The surface that the binder covers on this bacterial acyltransferase is made mostly of loops, with a few strand residues and a little helix. It mixes acidic and basic side chains with aliphatic ones and several glycines. The binder is an antibody Fv.

Target sequence: MPPNPYNAHARITGEPVIGEGTWIGAFTVLDGGGGLLRIGDGCDIAAGAQIYTHSSMRRCVSGRAYGAVDREAVSIGNHVFVGPHVTIMPGVSVGDSAAILAGSVVTRDVAARSLVAGVPARPIGHLDIDGAEVRVVYHRAEQDPGTAV

Starting design: VH: EVQLQESGPSLVKPSQTLSLTCSVTGDSITDGLRSWIRKFPGNKLEYMGYIYPDDEILYHPSLKSRISITRDTSKNQYYLQLNSVTTEDTATYYCASKNGAVWGAGTTVTVSS VL: DIVLTQSPATLSVTPGDSVSLSCRASQSVKFAVHWYQQKSHESPRLLIKYVDLLESGIPSRFSGSGSGTDFTLSINSVETEDFGMYFCQQARRGSLTFGGGTKLEIK

Co-folded model of the target and the binder:
């Protein structure tokens, strides 16, 4: 097992690049051993979040007639909030200052300063950031935002 | 400090098997991706194959029928075997780790009669 | 397979010049491009990882940029120790590939 200078209950595999000031919660999975994983500076990776860079789905469901494990790199930008129990699938890129709300399953790229939620995750708004002031601007249909964290 | 050292023959005859060893110090060969790479006399680089931490091995498609990559974790070594070599396999062979940050010094293998 | 095309094949410059080396991918590799230098009789040396992250110990005159299919290695004020071969490499998918290289030589 490679060294883990972060949370003792985080499972960090391979050799991911993790930026300065990034906080990593308990019971997380950071998969840098299946494919390449980059996480930027100042992120919060909240408890129970899981980031995957590989999948054995095709190998499994084909009875190993498809013999390979599929591998795709994942990039998380700077100052990204990854909420509790979020799942990020192989090949996803997350832009700077995006927020992914708790329990979401991210299967597609997330734009910078986007607020996303759901299974599969979809944009529900964006973030206006001015120094210490952060304003969440919801899409018209998302005016009751019980999922802000 | 991680160090890699290739060892093996410098001359192999056509149709024979090329066997190389990568000896690793300062790191475990199961911690990350480990690879074999060769440089042809025209300065072209080719990834020959990789061994992942989970033991899956991926070979370059053009080599798949005649290449084997294995490892011995107790010796902290991994190996390249290339069968049925031709003069087109003349190259400098490298082992590499740390996603390309650490390379061995390389070993030049000439295939000729 | 993803093909990386580097241009120019040879670049002749005078020390002190600033240069840019191009790497174009046949399909998107997003952020997963690395750059290597190889001088005569040496092993390749990682310069830049993930497009723009400078490897520890590499001088700041080296920088990288790009996304998707088009990537650039820049050297600001070339020094005499910078002459040699430069390779890009993609790492987005499991089948890792190198570009054909650019030779940087003294004019």
């Amino acid at each position: 097992m490679p060294p883990n200078p972060y949370n003792a209950h985080a499972r960090i595999t391979g050799e991911p690049v993790i930026g300065e000031g990034t906080w990593i919660g308990a019971f997380t999975v950071l998969d840098g051993g299946g494919g390449l994983l980059r996480i930027g500076d100042g992120c919060d990776i909240a408890a129970g979040a899981q980031i995957y860079t590989h999948s054995s789905m095709r190998r499994c469901v084909s009875g190993r007639a498809y013999g390979a494990v599929d591998r795709e790199a994942v990039s998380i930008g700077n100052h990204v909030f990854v909420g509790p129990h979020v799942t990020i699938m192989p090949g996803v890129s997350v832009g700077d200052s995006a927020a992914i709300l708790a329990g979401s399953v991210v299967t597609r790229d997330v734009a910078a300063r986007s607020l996303v939620a759901g299974v599969p995750a979809r944009p529900i708004g964006h973030l206006d950031i001015d120094g210490a002031e952060v304003r969440v601007v919801y899409h018209r249909a998302e005016q009751d935002p019980g999922t802000a964290v | 400090e991680v160090q890699l050292q290739e060892s093996g023959p410098s001359l192999v005859k056509p149709s024979q098997t090329l066997s190389l060893t990568c000896s690793v110090t300062g790191d475990s060969i199961t911690d990350g991706l480990r690879s074999w790479i060769r440089k042809f006399p025209g300065n072209k680089l080719e990834y020959m194959g990789y061994i992942y931490p989970d033991d899956e091995i991926l070979y370059h498609p053009s080599l798949k029928s005649r290449i084997s990559i294995t490892r011995d974790t107790s010796k902290n070594q991994y190996y390249l075997q290339l069968n049925s070599v031709t003069t087109e396999d003349t190259a400098t062979y490298y082992c590499a780790s740390k996603n390309g940050a650490v390379w061995g010094a390389g070993t030049t293998v000439t295939v000729s009669s | 397979d993803i093909v990386l095309t580097q241009s120019p094949a040879t670049l002749s410059v005078t020390p002190g010049d600033s240069v840019s080396l191009s790497c174009r991918a046949s399909q998107s590799v997003k952020f997963a491009v690395h750059w290597y230098q190889q001088k005569s009789h040496e092993s390749p040396r990682l310069l830049i990882k993930y497009v723009d992250l400078l490897e520890s110990g590499i001088p700041s005159r080296f920088s990288g940029s790009g996304s998707g299919t088009d990537f650039t290695l820049s050297i600001n004020s070339v020094e005499t120790e910078d002459f040699g071969m430069y390779f890009c490499q993609q790492a987005r998918r499991g089948s890792l590939t190198f570009g054909g290289g650019t030779k940087l030589e003294i004019k």

Numbering is sequential along each chain and follows no antibody scheme. All structures and outcomes here come from computational prediction, with nothing measured in an assay.

In the starting model, heavy-chain Y52 and E56 meet target R71, and heavy-chain K98 pairs with target E15. Both chains touch target L36. Light-chain R92 and R93 pair with target E72, and light-chain K30 with target D109. Each variant is built on, and compared with, the best design so far, called the incumbent.

The heavy-chain swap E56R underperforms the starting design in silico by a wide margin. The original glutamate, in CDR-H2, lies against target V69 and forms a salt bridge with target R71, whereas the variant cannot be placed reliably on the target. Reversing the charge probably turns an attraction into a repulsion.

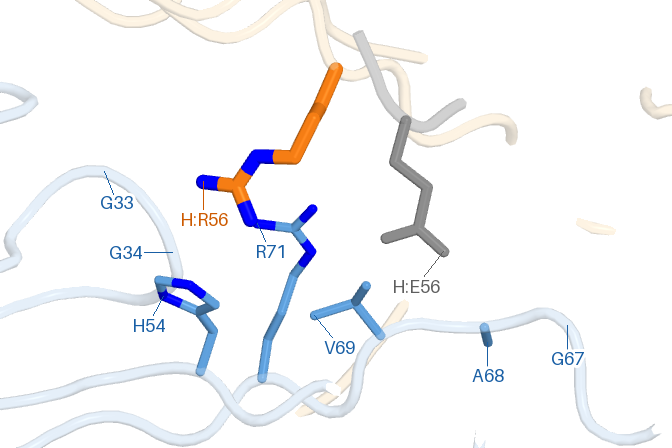
Heavy-chain E56R is shown near target V69 and R71, with the old side chain gray, the new one orange and target residues blue. These views use one predicted model apiece and draw its polar contacts as dashes; only those that persist from model to model count as bonds in the text.

Heavy-chain E56D, at the same site, is predicted to bind about as well as the incumbent. The shorter aspartate keeps the salt bridge and rests against target R71 instead of V69, which suggests that charge matters more here than reach. The starting design stays in place.

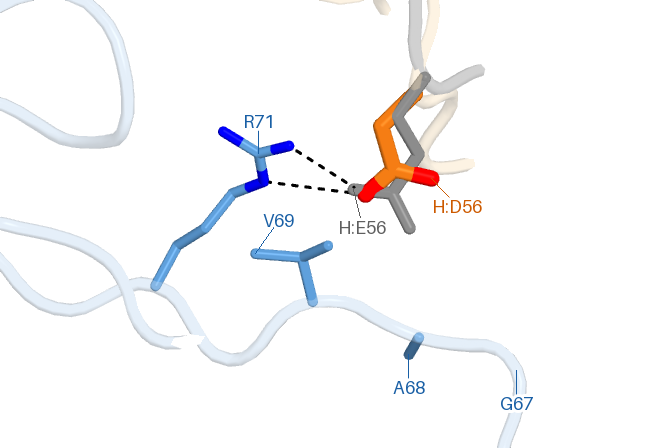
Heavy-chain E56D appears beside target A68, V69 and R71.

A variant combining light-chain D52N, L53F, R92N and G94E is predicted to bind far worse. In the incumbent's CDR-L2, D52 has no stable contact and L53 leans on target R38. In CDR-L3, G94 grazes target R71, while R92 pairs with target E72 and shares a backbone hydrogen bond with target A73. The variant yields no trustworthy complex, so the loss cannot be traced to any one swap.

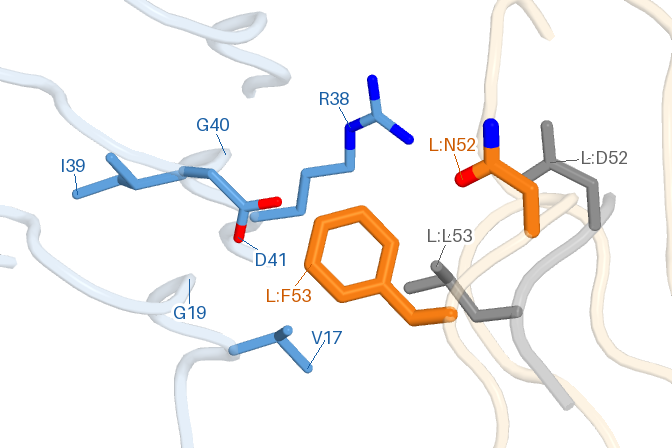
Light-chain L53F and D52N are drawn with target V17, R38 and D41.

Light-chain G94P, made alone, outperforms the incumbent in silico. Where glycine only brushed target R71, the proline ring packs against it. The added surface may account for the gain, and proline's restricted backbone could also steady CDR-L3. This swap is carried forward.

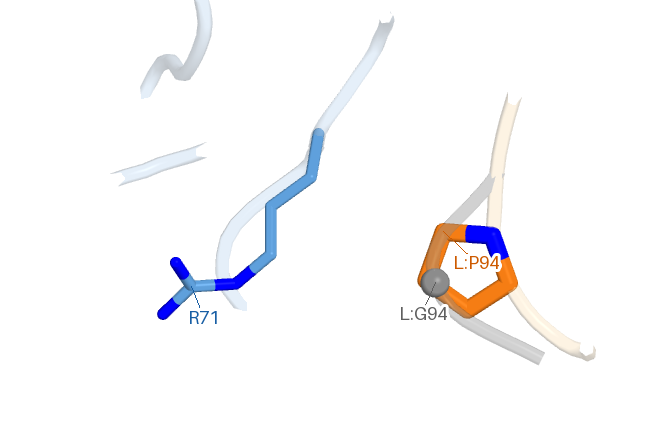
Light-chain G94P is shown next to target R71.

With heavy-chain Y52N, predicted binding is much worse. The incumbent's CDR-H2 tyrosine covers target G34 and R71, and with asparagine no dependable binding geometry emerges. An aromatic ring can lie flat against a glycine backbone or an arginine side chain, and a small polar amide is probably a poor substitute.

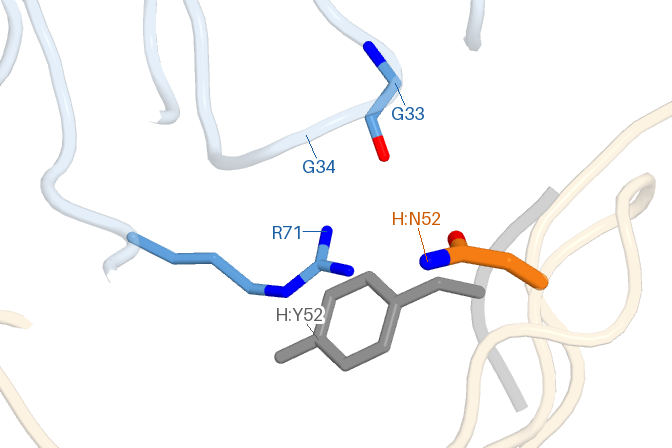
Heavy-chain Y52N, laid onto the earlier design's pose, is shown with target G33, G34 and R71.

Heavy-chain G32L, P53A and D54E, together with light-chain R92S, underperform severely in silico. Beforehand, heavy-chain G32 skims target E15, P53 sits against target G33, and D54 forms a salt bridge with target R71. Serine cannot reproduce the ion pair between light-chain R92 and target E72, but with four changes and no reliable model of the complex, the cause stays unresolved.

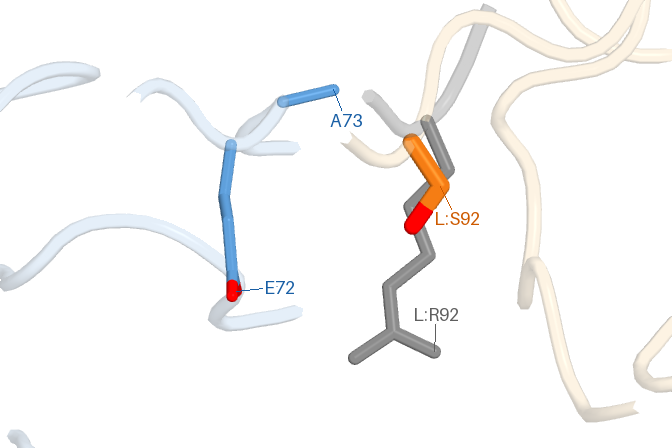
Light-chain R92S is drawn beside target E72 and A73.

The heavy-chain pair E56F and N99F is predicted to bind worse than the incumbent. Phenylalanine at 56 still touches target V69, but loses the hydrogen bond to its backbone and the salt bridge with target R71. In CDR-H3, phenylalanine at 99 lies against target G35 and L36, giving up asparagine's hydrogen bond to the backbone of target E15. Nonpolar contact apparently fails to repay these polar losses, although the two swaps cannot be separated.

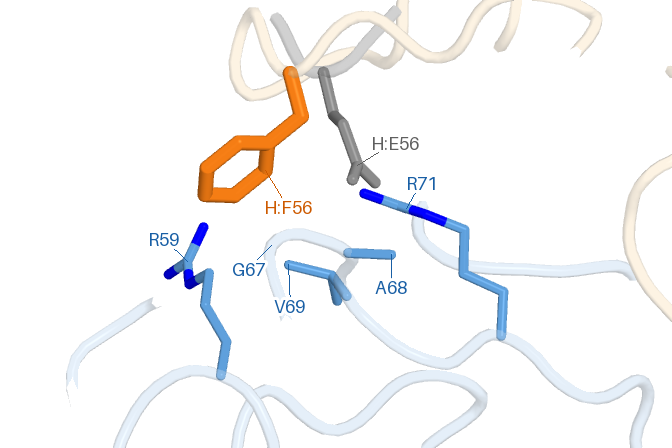
Heavy-chain E56F appears with target R59, V69 and R71.

Combining heavy-chain Y52A and K98R with light-chain L53T gives far worse predicted binding. The replaced tyrosine contacted target G34 and R71, the lysine target E15, and the leucine target R38; where their successors sit is uncertain. Removal of the ring is a plausible cause, given the result for Y52N, but this variant does not isolate it.

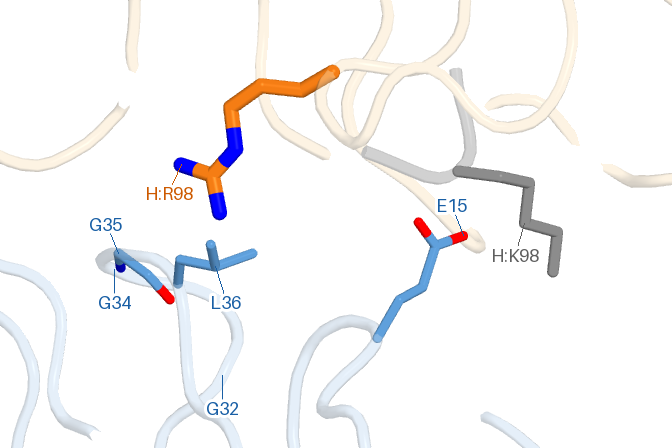
Heavy-chain K98R, superimposed on the earlier design's pose, is shown near target E15 and L36.

Light-chain F31P, in CDR-L1, leaves predicted binding essentially unchanged. Phenylalanine rested on target S93, whereas proline makes only glancing contact with target S75 and S93. Elsewhere, light-chain Y50 gains a hydrogen bond to the backbone of target L37, and light-chain L53 loses its packing against target R38. These shifts may offset one another, and the swap is not kept.

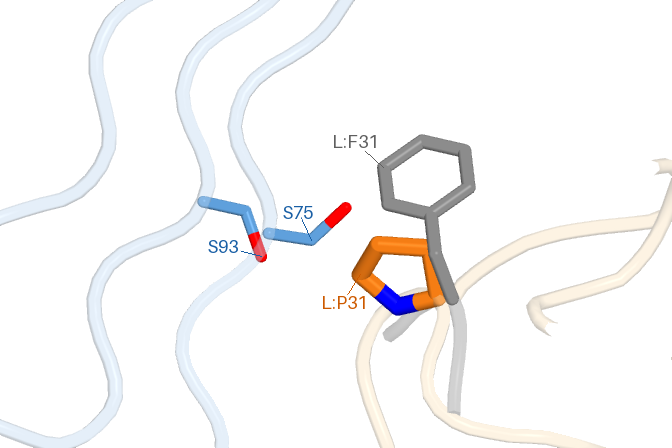
Light-chain F31P is drawn with target S75 and S93.

Heavy-chain E56D with light-chain R92Q outperforms the incumbent in silico. Aspartate preserves the salt bridge to target R71 while letting go of target V69. Glutamine exchanges the salt bridge with target E72 for a hydrogen bond and retains the backbone bond to target A73. The earlier neutral result for E56D points toward the glutamine, though that comparison predates light-chain G94P. Both swaps enter the incumbent.

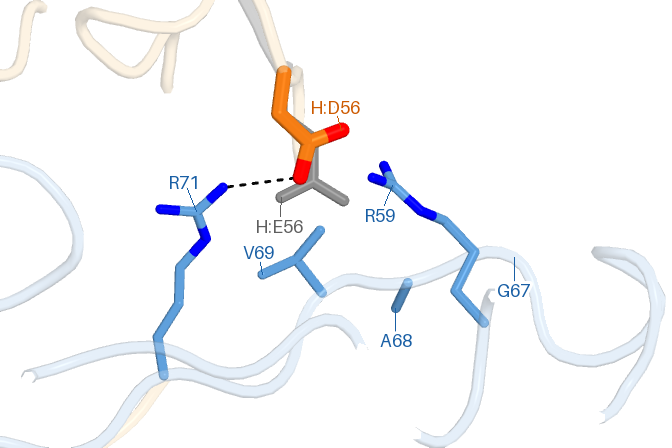
Heavy-chain E56D is shown among target R59, V69 and R71.

A variant carrying heavy-chain D31K and Y52F and light-chain L96F is predicted to bind better. In CDR-H1, an aspartate that hardly reached target G14 and E15 becomes a lysine lying against E15, a more suitable charge for that neighbor. Heavy-chain F52 maintains the contacts with target G34 and R71, so the hydroxyl seems dispensable. Light-chain F96 reaches target L36, where leucine had no stable contact, and light-chain K30 gains contact with target S93. Improved electrostatics and added hydrophobic packing may both contribute, and all three swaps are retained.

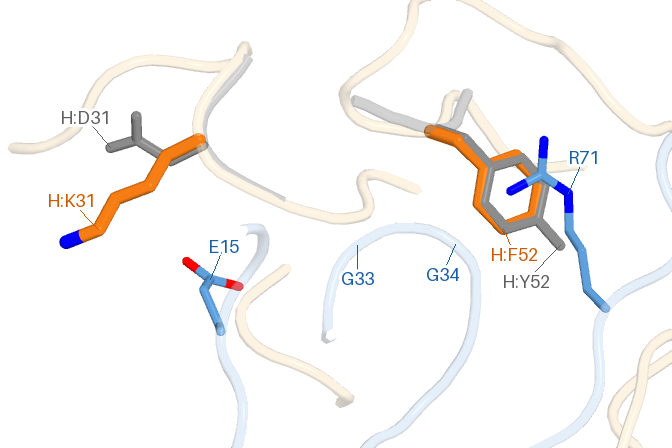
Heavy-chain Y52F and D31K appear with target E15, G34 and R71.

Heavy-chain F52Y and P53E, plus light-chain S95P, perform on a par with the incumbent in silico. The restored tyrosine touches the same residues as phenylalanine. Glutamate trades proline's packing against target G33 for a hydrogen bond to the backbone of target G14, while heavy-chain R34 loses its salt bridge with target E15. Light-chain position 95 makes no lasting contact in either form. Gains and losses seem to balance, and the incumbent stands.

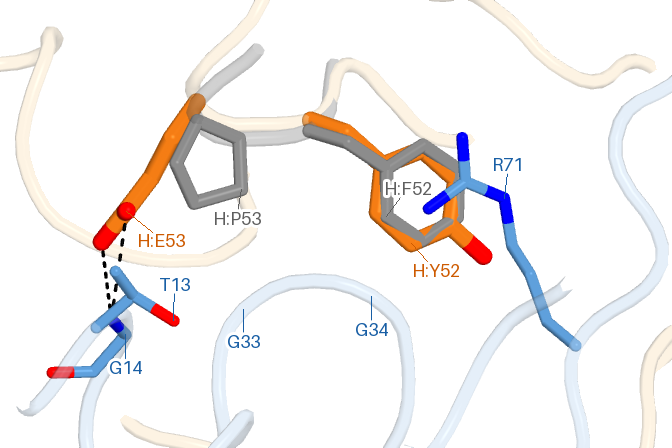
Heavy-chain F52Y and P53E are drawn near target G14, G33, G34 and R71.

The single heavy-chain swap L33F makes no appreciable difference to predicted binding. This CDR-H1 position goes from grazing target E15 to packing against target L36, but two salt bridges disappear: heavy-chain D54 with target R71, and heavy-chain K98 with target E15. The hydrophobic contact may merely compensate for them, and the variant is set aside.

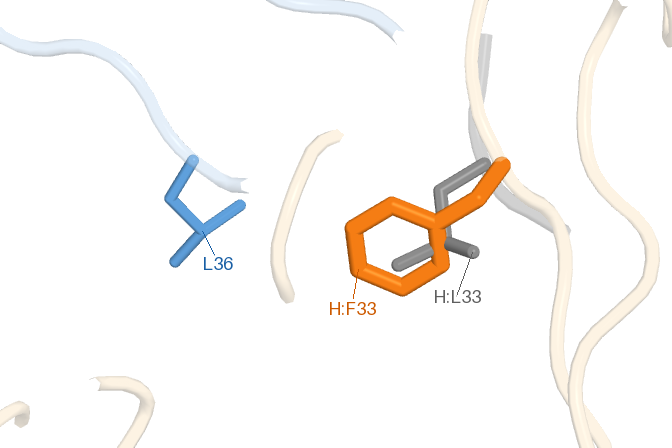
Heavy-chain L33F is shown beside target L36.

Heavy-chain R34L, F52Y and P53V, joined by light-chain K30R, greatly underperform in silico. Heavy-chain positions 52 and 53 keep their contacts, and light-chain R30 reproduces lysine's interactions with target G91, S93 and D109. Leucine at heavy-chain 34, however, loses the salt bridge to target E15 and finds no replacement, while heavy-chain N99 stops packing against target L36. R34L is thus the likeliest cause, though it is not tested alone.

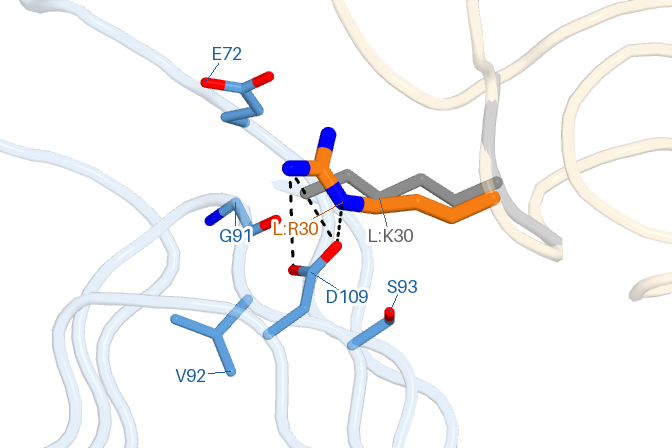
Light-chain K30R appears with target G91, S93 and D109.

With heavy-chain D54W and N99Y and light-chain L53Q, the design is predicted to bind worse. Tryptophan abandons the salt bridge with target R71 to lie against target T13 and G33. Tyrosine contacts target V17 and L36 but lacks the hydrogen bond to the backbone of target E15, and glutamine only skims target V17 and R38, where leucine packed against R38. Heavy-chain K98 also loses its salt bridge with target E15. Exchanging several polar interactions for aromatic bulk again appears costly.

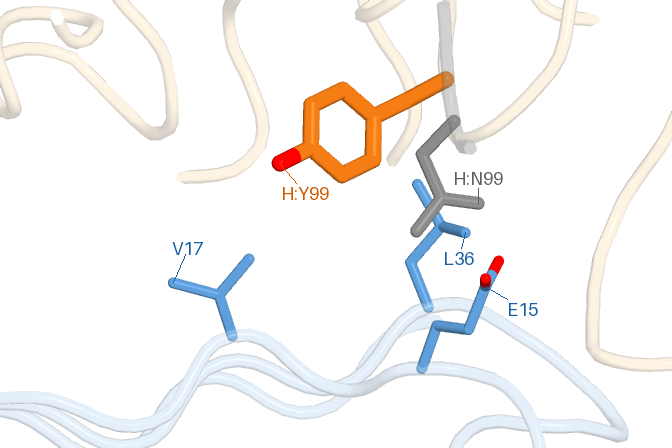
Heavy-chain N99Y is drawn with target E15, V17 and L36.

Heavy-chain L33F and K98R, combined with light-chain V33L and A91G, outperform the incumbent in silico and are adopted. The phenylalanine again meets target L36, and the arginine lies against target E15 without lysine's salt bridge or backbone hydrogen bond. Light-chain position 33 still has no stable contact, and light-chain position 91 still only brushes target L36 and A73. Also lost are the salt bridge from heavy-chain D54, the hydrogen bond from heavy-chain N99, and the contact of light-chain K30 with target S93. The contacts do not explain this gain, and L33F alone was neutral.

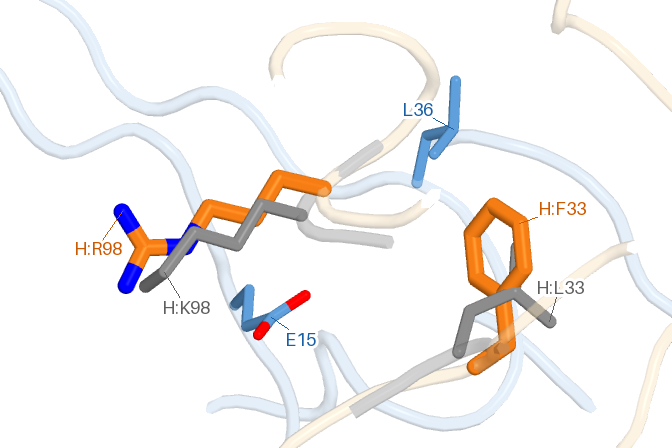
Heavy-chain K98R and L33F are shown with target E15 and L36.

This variant is the best overall and is predicted to bind far better than the starting design, with a confidently modelled interface. It carries heavy-chain D31K, L33F, Y52F, E56D and K98R, and light-chain V33L, A91G, R92Q, G94P and L96F.

Final design: VH: EVQLQESGPSLVKPSQTLSLTCSVTGDSITKGFRSWIRKFPGNKLEYMGYIFPDDDILYHPSLKSRISITRDTSKNQYYLQLNSVTTEDTATYYCASRNGAVWGAGTTVTVSS VL: DIVLTQSPATLSVTPGDSVSLSCRASQSVKFALHWYQQKSHESPRLLIKYVDLLESGIPSRFSGSGSGTDFTLSINSVETEDFGMYFCQQGQRPSFTFGGGTKLEIK

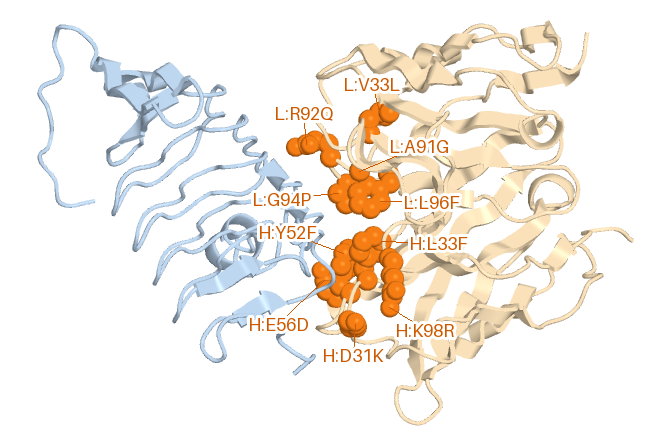
The whole final complex is shown with the target pale blue, the binder pale orange and the side chains that differ from the start as orange spheres.

Taken together, the predictions favor surrounding target R71 with an aromatic ring at heavy-chain 52, an acid of either length at heavy-chain 56, and proline at light-chain 94. Near target E15 they favor basic side chains at heavy-chain 31, 34 and 98, with R34 supplying the salt bridge in the final model. Target L36 is suited by hydrophobic neighbors, namely light-chain Y50 and phenylalanines at heavy-chain 33 and light-chain 96, although the phenylalanines feature in improvements only alongside other swaps. The light chain completes the interface with Q92 and R93 at target E72 and a basic residue at position 30 facing target D109.

The predictions most clearly disfavor a positive charge at heavy-chain 56 and a small side chain in place of the ring at heavy-chain 52. More tentatively, since the evidence comes from combined swaps, they argue against removing heavy-chain R34 and against replacing the polar residues at heavy-chain 54, 56 and 99 with large aromatics.